# A nanobody against the archaeal UPF0235 protein EYG36_05570

A tryptophan, set in a loop between a proline and an arginine, is the landmark of this site on the archaeal UPF0235 protein EYG36_05570. The binder is a nanobody, with recognition loops CDR1, CDR2 and CDR3.

Target: MPPDWLREADGASILDIYVQASANKTEIIGIEPWRERLKISVTARPRGGEANREVLQALAEWTGARASELSIVSGHSSRRKSVRIERIGPSRINALLED

Starting binder: EVQLVESGGGVVQPGGSLRLSCAASGFTLGENDMYWYRQAAGIERELIASIDYEGETFYVKSVKGRFTISRDNSENTMYLQMNSLRAEDTGLYYCAKHRGRYSGDVGPNPSRGFYWGQGTLVTVSS

Computed backbone of the complex, before any changes:
Amino acid sequence: MPPDWLREADGASILDIYVQASANKTEIIGIEPWRERLKISVTARPRGGEANREVLQALAEWTGARASELSIVSGHSSRRKSVRIERIGPSRINALLED
Amino acid sequence: EVQLVESGGGVVQPGGSLRLSCAASGFTLGENDMYWYRQAAGIERELIASIDYEGETFYVKSVKGRFTISRDNSENTMYLQMNSLRAEDTGLYYCAKHRGRYSGDVGPNPSRGFYWGQGTLVTVSS
Repeated sequence: MPPDWLREADGASILDIYVQASANKTEIIGIEPWRERLKISVTARPRGGEANREVLQALAEWTGARASELSIVSGHSSRRKSVRIERIGPSRINALLED
Repeated sequence: EVQLVESGGGVVQPGGSLRLSCAASGFTLGENDMYWYRQAAGIERELIASIDYEGETFYVKSVKGRFTISRDNSENTMYLQMNSLRAEDTGLYYCAKHRGRYSGDVGPNPSRGFYWGQGTLVTVSS
């Protein structure tokens, strides 16, 4: 089945994510089966840019991408966001998820 | 060690009710998204309901209005109240949580997989 949360665009990946703010720790948690989004927790409160910066930092660390290669392309003020990661294809992103 | 233990399954007539329990150990249930799945013979496990860390619930269309998910964080236990049971509800019922939020383990460990219980059998027979 093609994952709805992960798309390719011009050699980059677009990830649909759901953000749990004010969590106890920062984690890439896994795919929410009913939202079909990658759930990511962050410790920052949901308001302001801190949660967004923490999300991008967590994704950069997870994928090995540089911070300059990641951007939020939609949902800046929403728990539902889309993130573009340059120069990393969807198959590489899928390989990072453990079974 | 993460463990999930389901109980409360049994044989029931159509229109009847059952209450399933999922006792959790090795992590704090109320800090995690929790899921109920079921598996009928010959098909893959299917999601039926979830409750997130904030207590917000989701139900698939086939059970919405008939099933109610809840939890008791002081007992580290999740429940599924199943009413108006139908023959097509027959199956093995599992609770599940994401592996990526393993209790006592810190740092990113993303996973598409879940921890699962052993399952509890529900048989709805005429």

Numbering is sequential along each chain, not by an antibody scheme. All structures and binding effects here are computed, not measured. The starting binder is the first running best.

## R112D

In CDR3, binder Arg112 rests against target Leu97 and shares a backbone hydrogen bond with Glu98. After R112D, the binder is predicted to suffer a large loss in affinity. No reliable pose emerges; the target's acidic Glu98 and Asp99 may repel the aspartate.

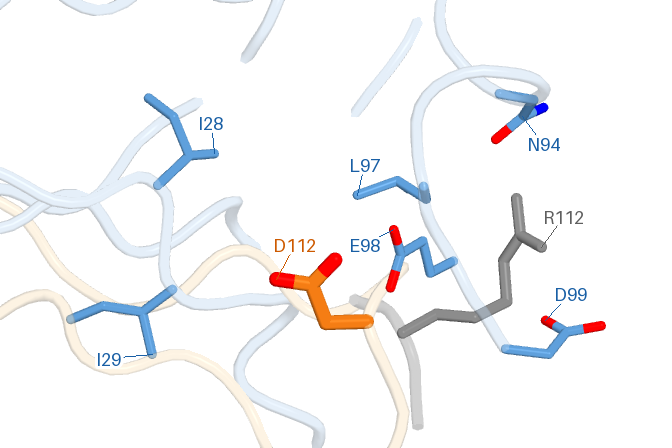
R112D near target Leu97, Glu98 and Asp99, with the old side chain gray, the new orange and the target's residues blue. Only one of the repeated predictions is pictured each time, with dashes for its possible hydrogen bonds; the description keeps to bonds found in a majority of the models.

## H98P

Binder His98, also in CDR3, lies against target Ile29 and Gly30. The H98P form is modelled to perform far worse than the running best. Its placement is uncertain, perhaps because proline distorts the base of the loop.

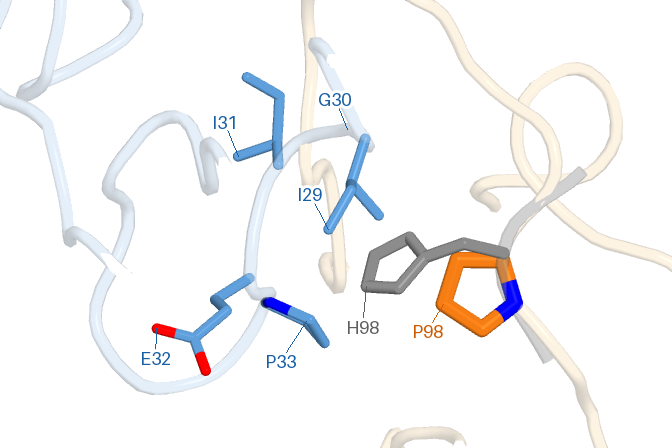
H98P beside target Ile29 and Gly30.

## G100P

Binder Gly100 only grazes the target strand from Glu27 to Ile29. The predicted outcome of G100P is a large improvement, and it becomes the running best. Pro100 meets target Glu27 and the pose shifts: binder Arg101 takes over from Pro110 against target Ile28 and Trp62, adding a backbone hydrogen bond to Ile28. Proline probably stiffens CDR3 in a shape suited to pairing with the strand.

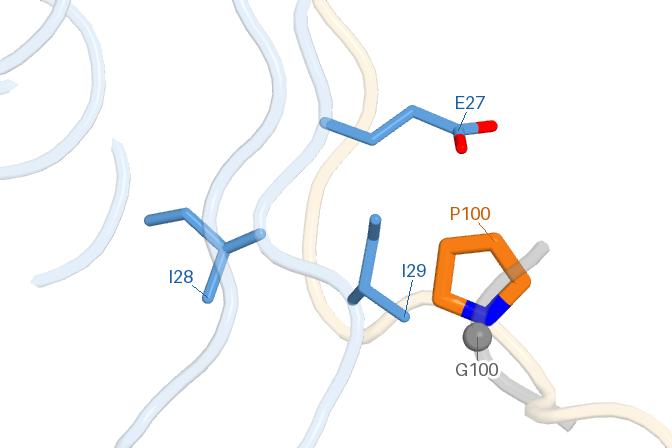
G100P beside target Glu27, Ile28 and Ile29.

## G104I

Binder Gly104 shares a backbone hydrogen bond with target Thr26. G104I leaves the computed interaction about as strong as before and is set aside. Isoleucine keeps the bond and touches target Thr26, Gln57 and Glu61, but neighbouring contacts with Trp62 and Ala58 lapse, possibly offsetting the gain.

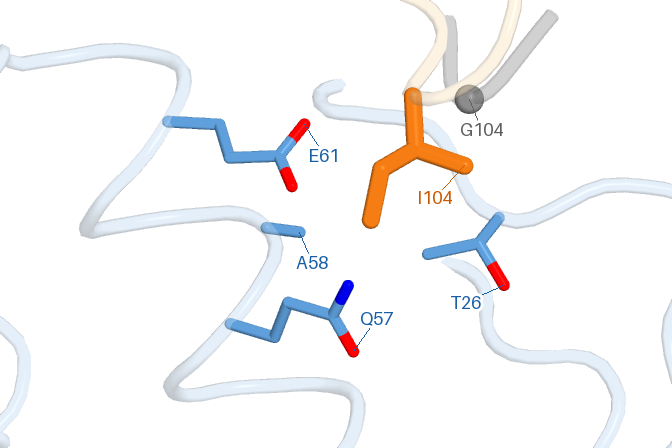
G104I among target Thr26, Gln57, Ala58 and Glu61.

## D33K and S103R

Binder Asp33, in CDR1, forms a salt bridge with target Lys39 while close to the like-charged Glu32; binder Ser103 skims target Thr26 and Glu27. After D33K and S103R, predicted affinity falls steeply, and no dependable pose remains. Lysine facing target Lys39 is a plausible cause, but either replacement could be responsible.

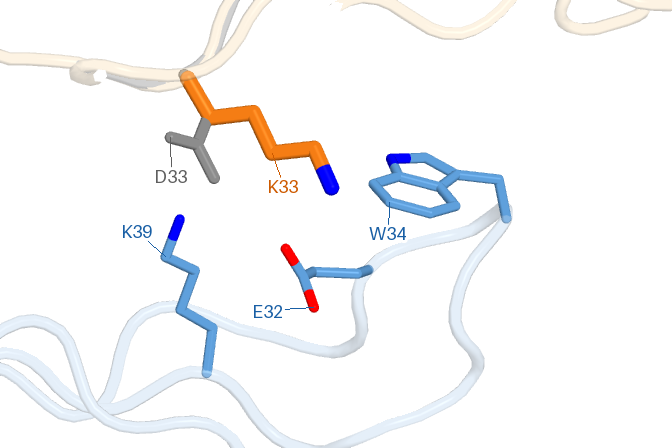
D33K near target Glu32, Trp34 and Lys39.

## Y102K

Binder Tyr102 pairs its backbone with target Ile28, lies among Ile28, Ala58, Glu61 and Trp62, and hydrogen-bonds to Glu61. The Y102K form is predicted to perform worse than the running best. The pose moves and lysine finds no lasting partner, suggesting that a charge complementary to target Glu61 cannot substitute for the ring's packing.

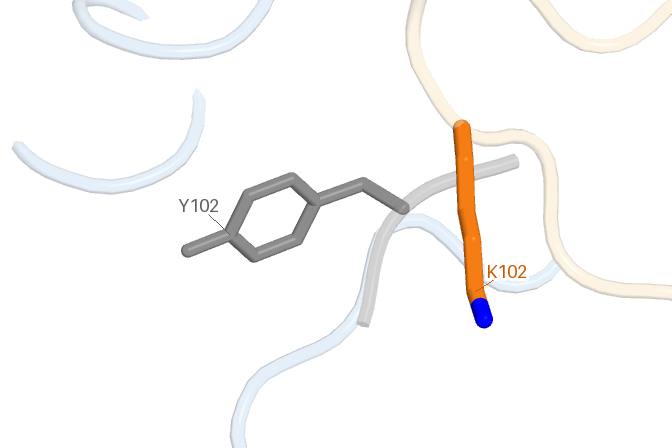
Y102K, with no target residue within drawing range.

## R101I

Binder Arg101 touches the target's nonpolar Ile28, Trp62 and Leu97. The modelled outcome of R101I is essentially no change, so arginine stays. Isoleucine preserves these contacts and the backbone bond while also reaching target Ile29 and Gly30. The positive charge appears dispensable.

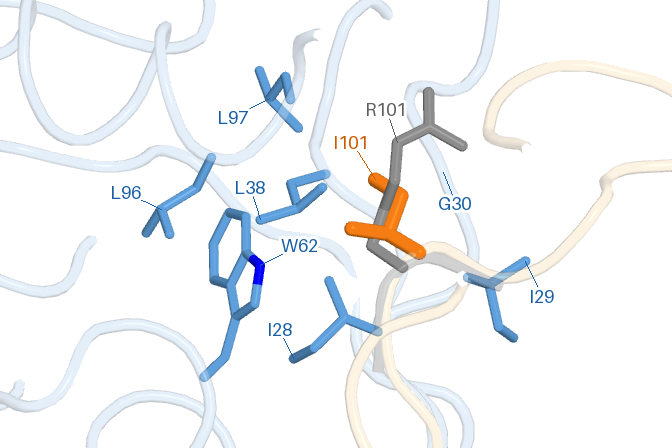
R101I among target Ile28, Ile29, Trp62 and Leu97.

## R101D and R112N

Binder Arg101 occupies that nonpolar patch, while Arg112 now hydrogen-bonds to the backbone of target Glu98 and Asp99. Together, R101D and R112N greatly weaken the predicted interaction, leaving no credible pose. Burying a carboxylate is probably costly, and asparagine may fall short of the target's tail; this design cannot separate the effects.

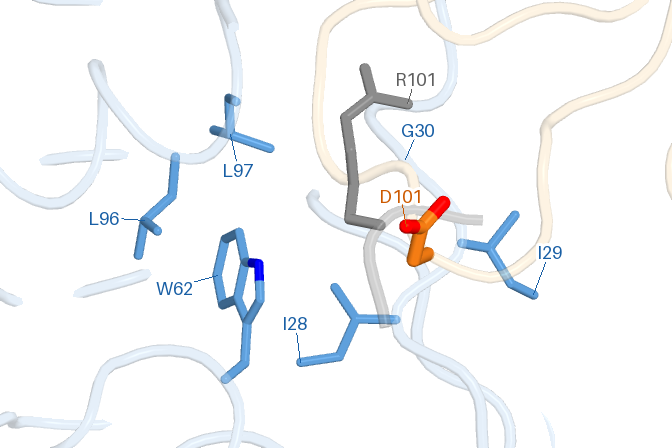
R101D near target Ile28, Trp62 and Leu97.

## H98M and R101L

Binder His98 covers target Ile29 and Gly30, and binder Arg101 adjoins target Ile28, Trp62 and Leu97. After H98M and R101L, the binder shows a predicted gain in affinity, and both are carried forward. Methionine retains histidine's partners. Leucine retains arginine's, extends over target Ile29 and Gly30, and adds a backbone bond to Ile29. In CDR2, Asp52 and Glu56 gain salt bridges to target Arg35. Nonpolar side chains likely suit this strand, though neither replacement can be credited alone.

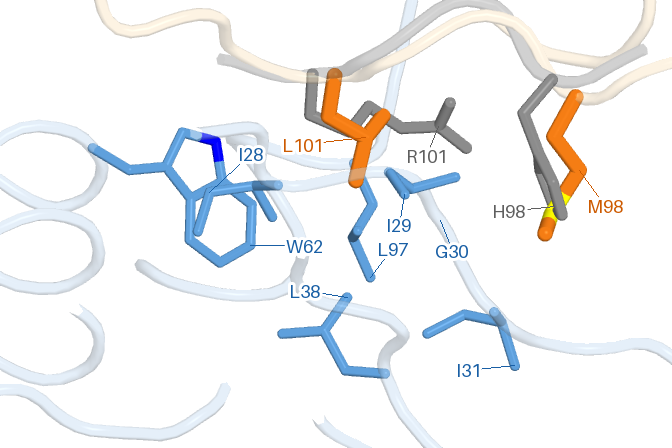
H98M and R101L around target Ile28, Ile29, Gly30 and Trp62.

## G104I alongside Met98 and Leu101

Binder Gly104 still holds target Thr26 through its backbone. This G104I form is computed to perform better than the running best and succeeds it. Isoleucine keeps the bond and spans target Thr26 and the helix residues Ala58 and Glu61, while binder Pro100 gains contact with target Ile29. Since the same replacement is neutral in the earlier background, its value probably depends on how the rest of CDR3 sits.

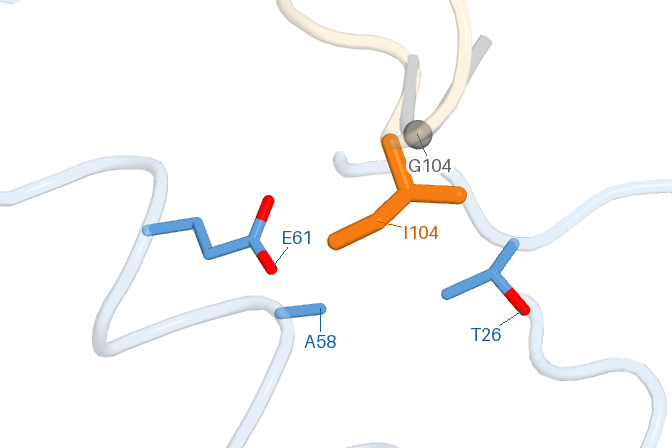
G104I among target Thr26, Ala58 and Glu61.

## L101V

Binder Leu101 lies along target Ile28, Ile29 and Gly30. L101V leaves the predicted strength of the interaction about the same, and leucine stays. Valine maintains the backbone bonds and touches target Ile28, Trp62 and Leu97, so a smaller branched side chain apparently suffices.

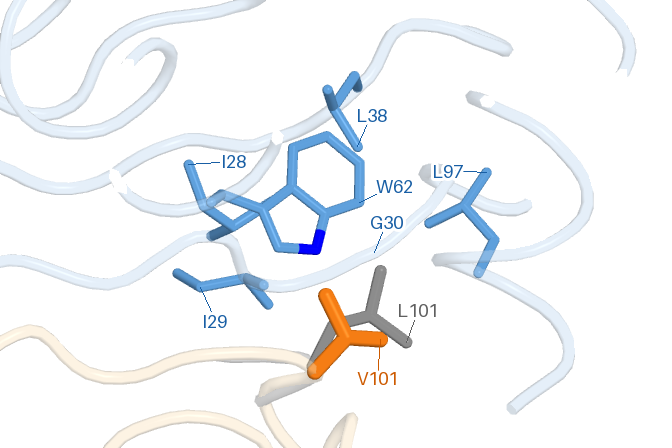
L101V among target Ile28, Trp62 and Leu97.

## L101G and S103T

Binder Leu101 pairs with target Ile28 and Ile29, and binder Ser103 leans on target Glu27. After L101G and S103T, expected affinity drops sharply, with no well-defined pose. Glycine may both remove packing and loosen the loop, although threonine could share the blame.

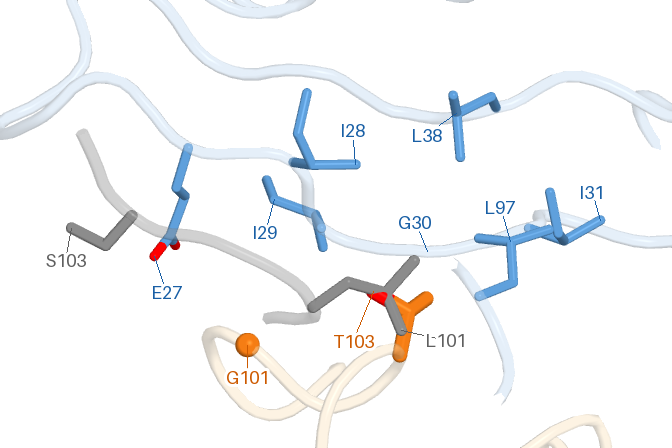
L101G and S103T along target Glu27 to Ile31.

## Y102L

Binder Tyr102 sits against target Ile28, Glu61 and Trp62. The Y102L form is predicted to fall short of the running best. Leucine keeps the same partners and backbone bond, so these do not explain the loss. A broad aromatic ring may fill the space between strand and helix better.

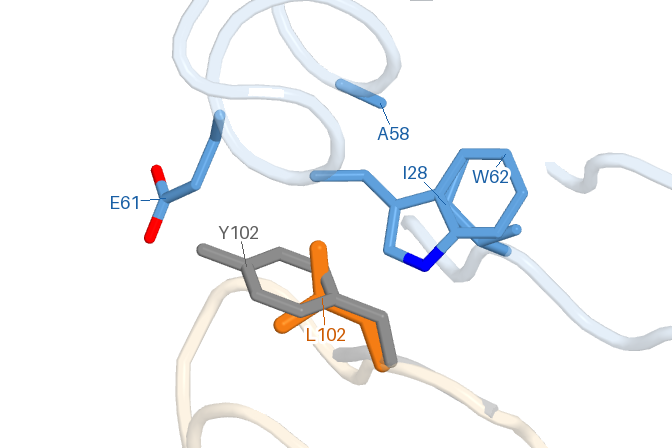
Y102L among target Ile28, Glu61 and Trp62.

## L101Y

Binder Leu101 covers the target strand from Ile28 to Gly30. The computed outcome of L101Y is a loss. Tyrosine retains the backbone bonds and reaches target Leu38 and Leu97, but neither it nor binder Pro100 rests against target Ile29. The ring may be too bulky to sit snugly.

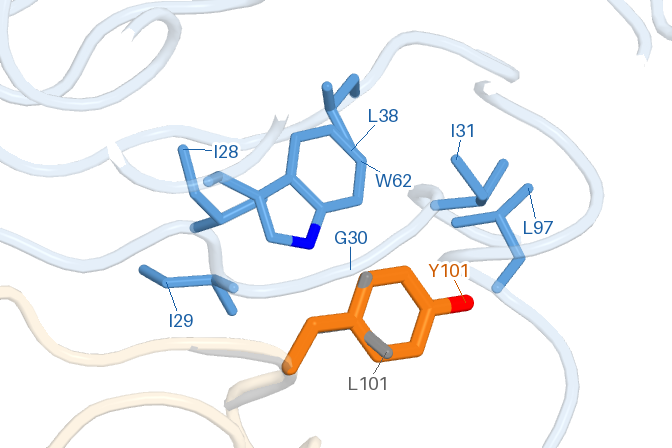
L101Y among target Ile28, Ile29, Leu38 and Leu97.

## D52Q

Binder Asp52 forms a salt bridge with target Arg35. D52Q makes little difference to modelled binding and is not kept. Glutamine hydrogen-bonds to target Glu32 and Arg35, which plausibly compensates for the missing charge pair.

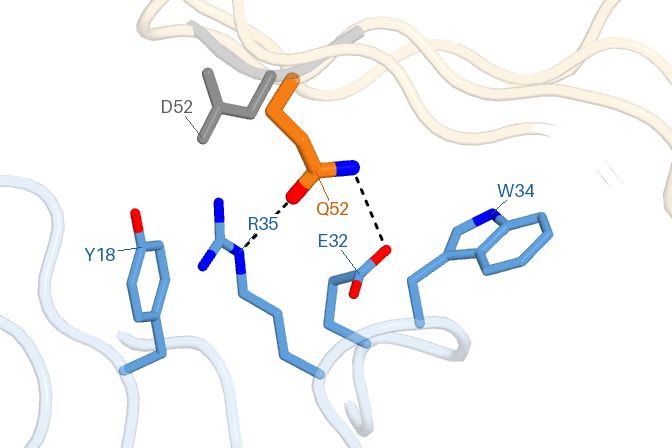
D52Q near target Glu32, Trp34 and Arg35.

## P100R and Y102V

Binder Pro100 contacts target Glu27 and Ile29, while binder Tyr102 meets target Ile28, Glu61 and Trp62. After P100R and Y102V, predicted affinity lies far below the running best. Arginine forms a salt bridge with target Glu27, but valine loses Glu61 and the backbone bond to Ile28. A charge pair apparently cannot repay the combined loss of proline and ring.

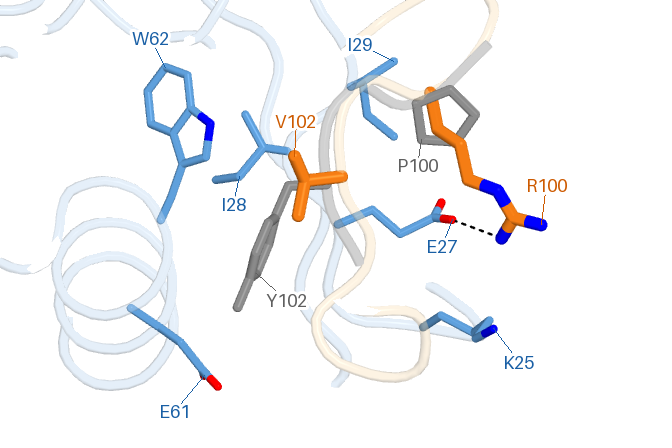
P100R and Y102V near target Glu27, Ile28, Glu61 and Trp62.

## Y35L and S50L

Binder Tyr35, in CDR1, touches target Pro33, and binder Ser50, in CDR2, hydrogen-bonds to the landmark, target Trp34. The form with Y35L and S50L is predicted to perform on a par with the running best, which stands. Both leucines contact Trp34, but the salt bridges to target Arg35 disappear, suggesting an even trade of polar bonds for packing.

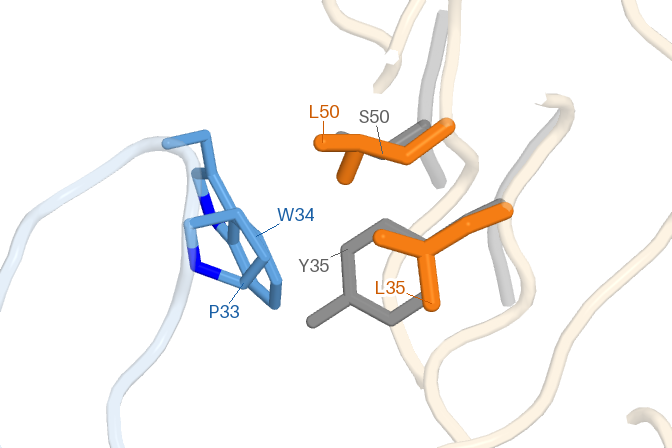
Y35L and S50L beside target Pro33 and Trp34.

## H98M, G100P, R101L and G104I together

The best design overall carries these four CDR3 replacements and is predicted to bind far better than the start, with a confidently modelled interface.

Final binder: EVQLVESGGGVVQPGGSLRLSCAASGFTLGENDMYWYRQAAGIERELIASIDYEGETFYVKSVKGRFTISRDNSENTMYLQMNSLRAEDTGLYYCAKMRPLYSIDVGPNPSRGFYWGQGTLVTVSS

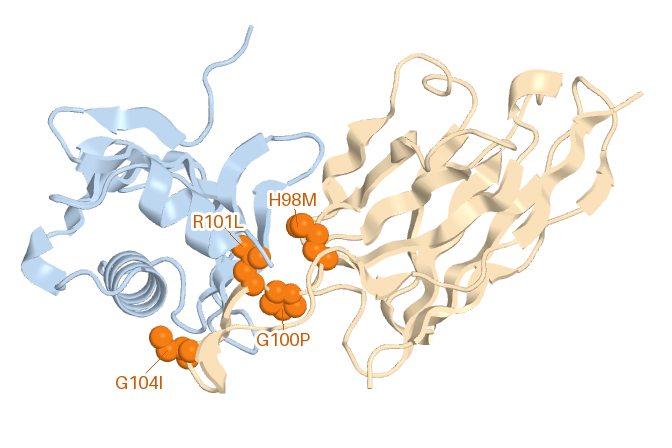
The whole complex, with the target pale blue, the binder pale orange and side chains that differ from the start as orange spheres.

## What the target asks of a binder

The predictions favor a CDR3 whose backbone pairs with target Thr26, Ile28 and Ile29. On the binder, they favor proline at 100, tyrosine at 102 and a branched aliphatic residue such as leucine or valine at 101, accompanied by methionine at 98. In that setting, isoleucine at 104 adds useful packing against the target's helix.

Around this core, the best design keeps Arg112 at the target's acidic tail and Asp33 opposite target Lys39. Binder positions 35, 50 and 52, near target Trp34, accept the alternatives tried without predicted gain.

The predictions disfavor aspartate at binder position 112, proline at 98, tyrosine at 101, and lysine or leucine at 102. Glycine or aspartate at 101, lysine at 33, arginine at 100 and valine at 102 are also suspect, though each appears only in a paired replacement.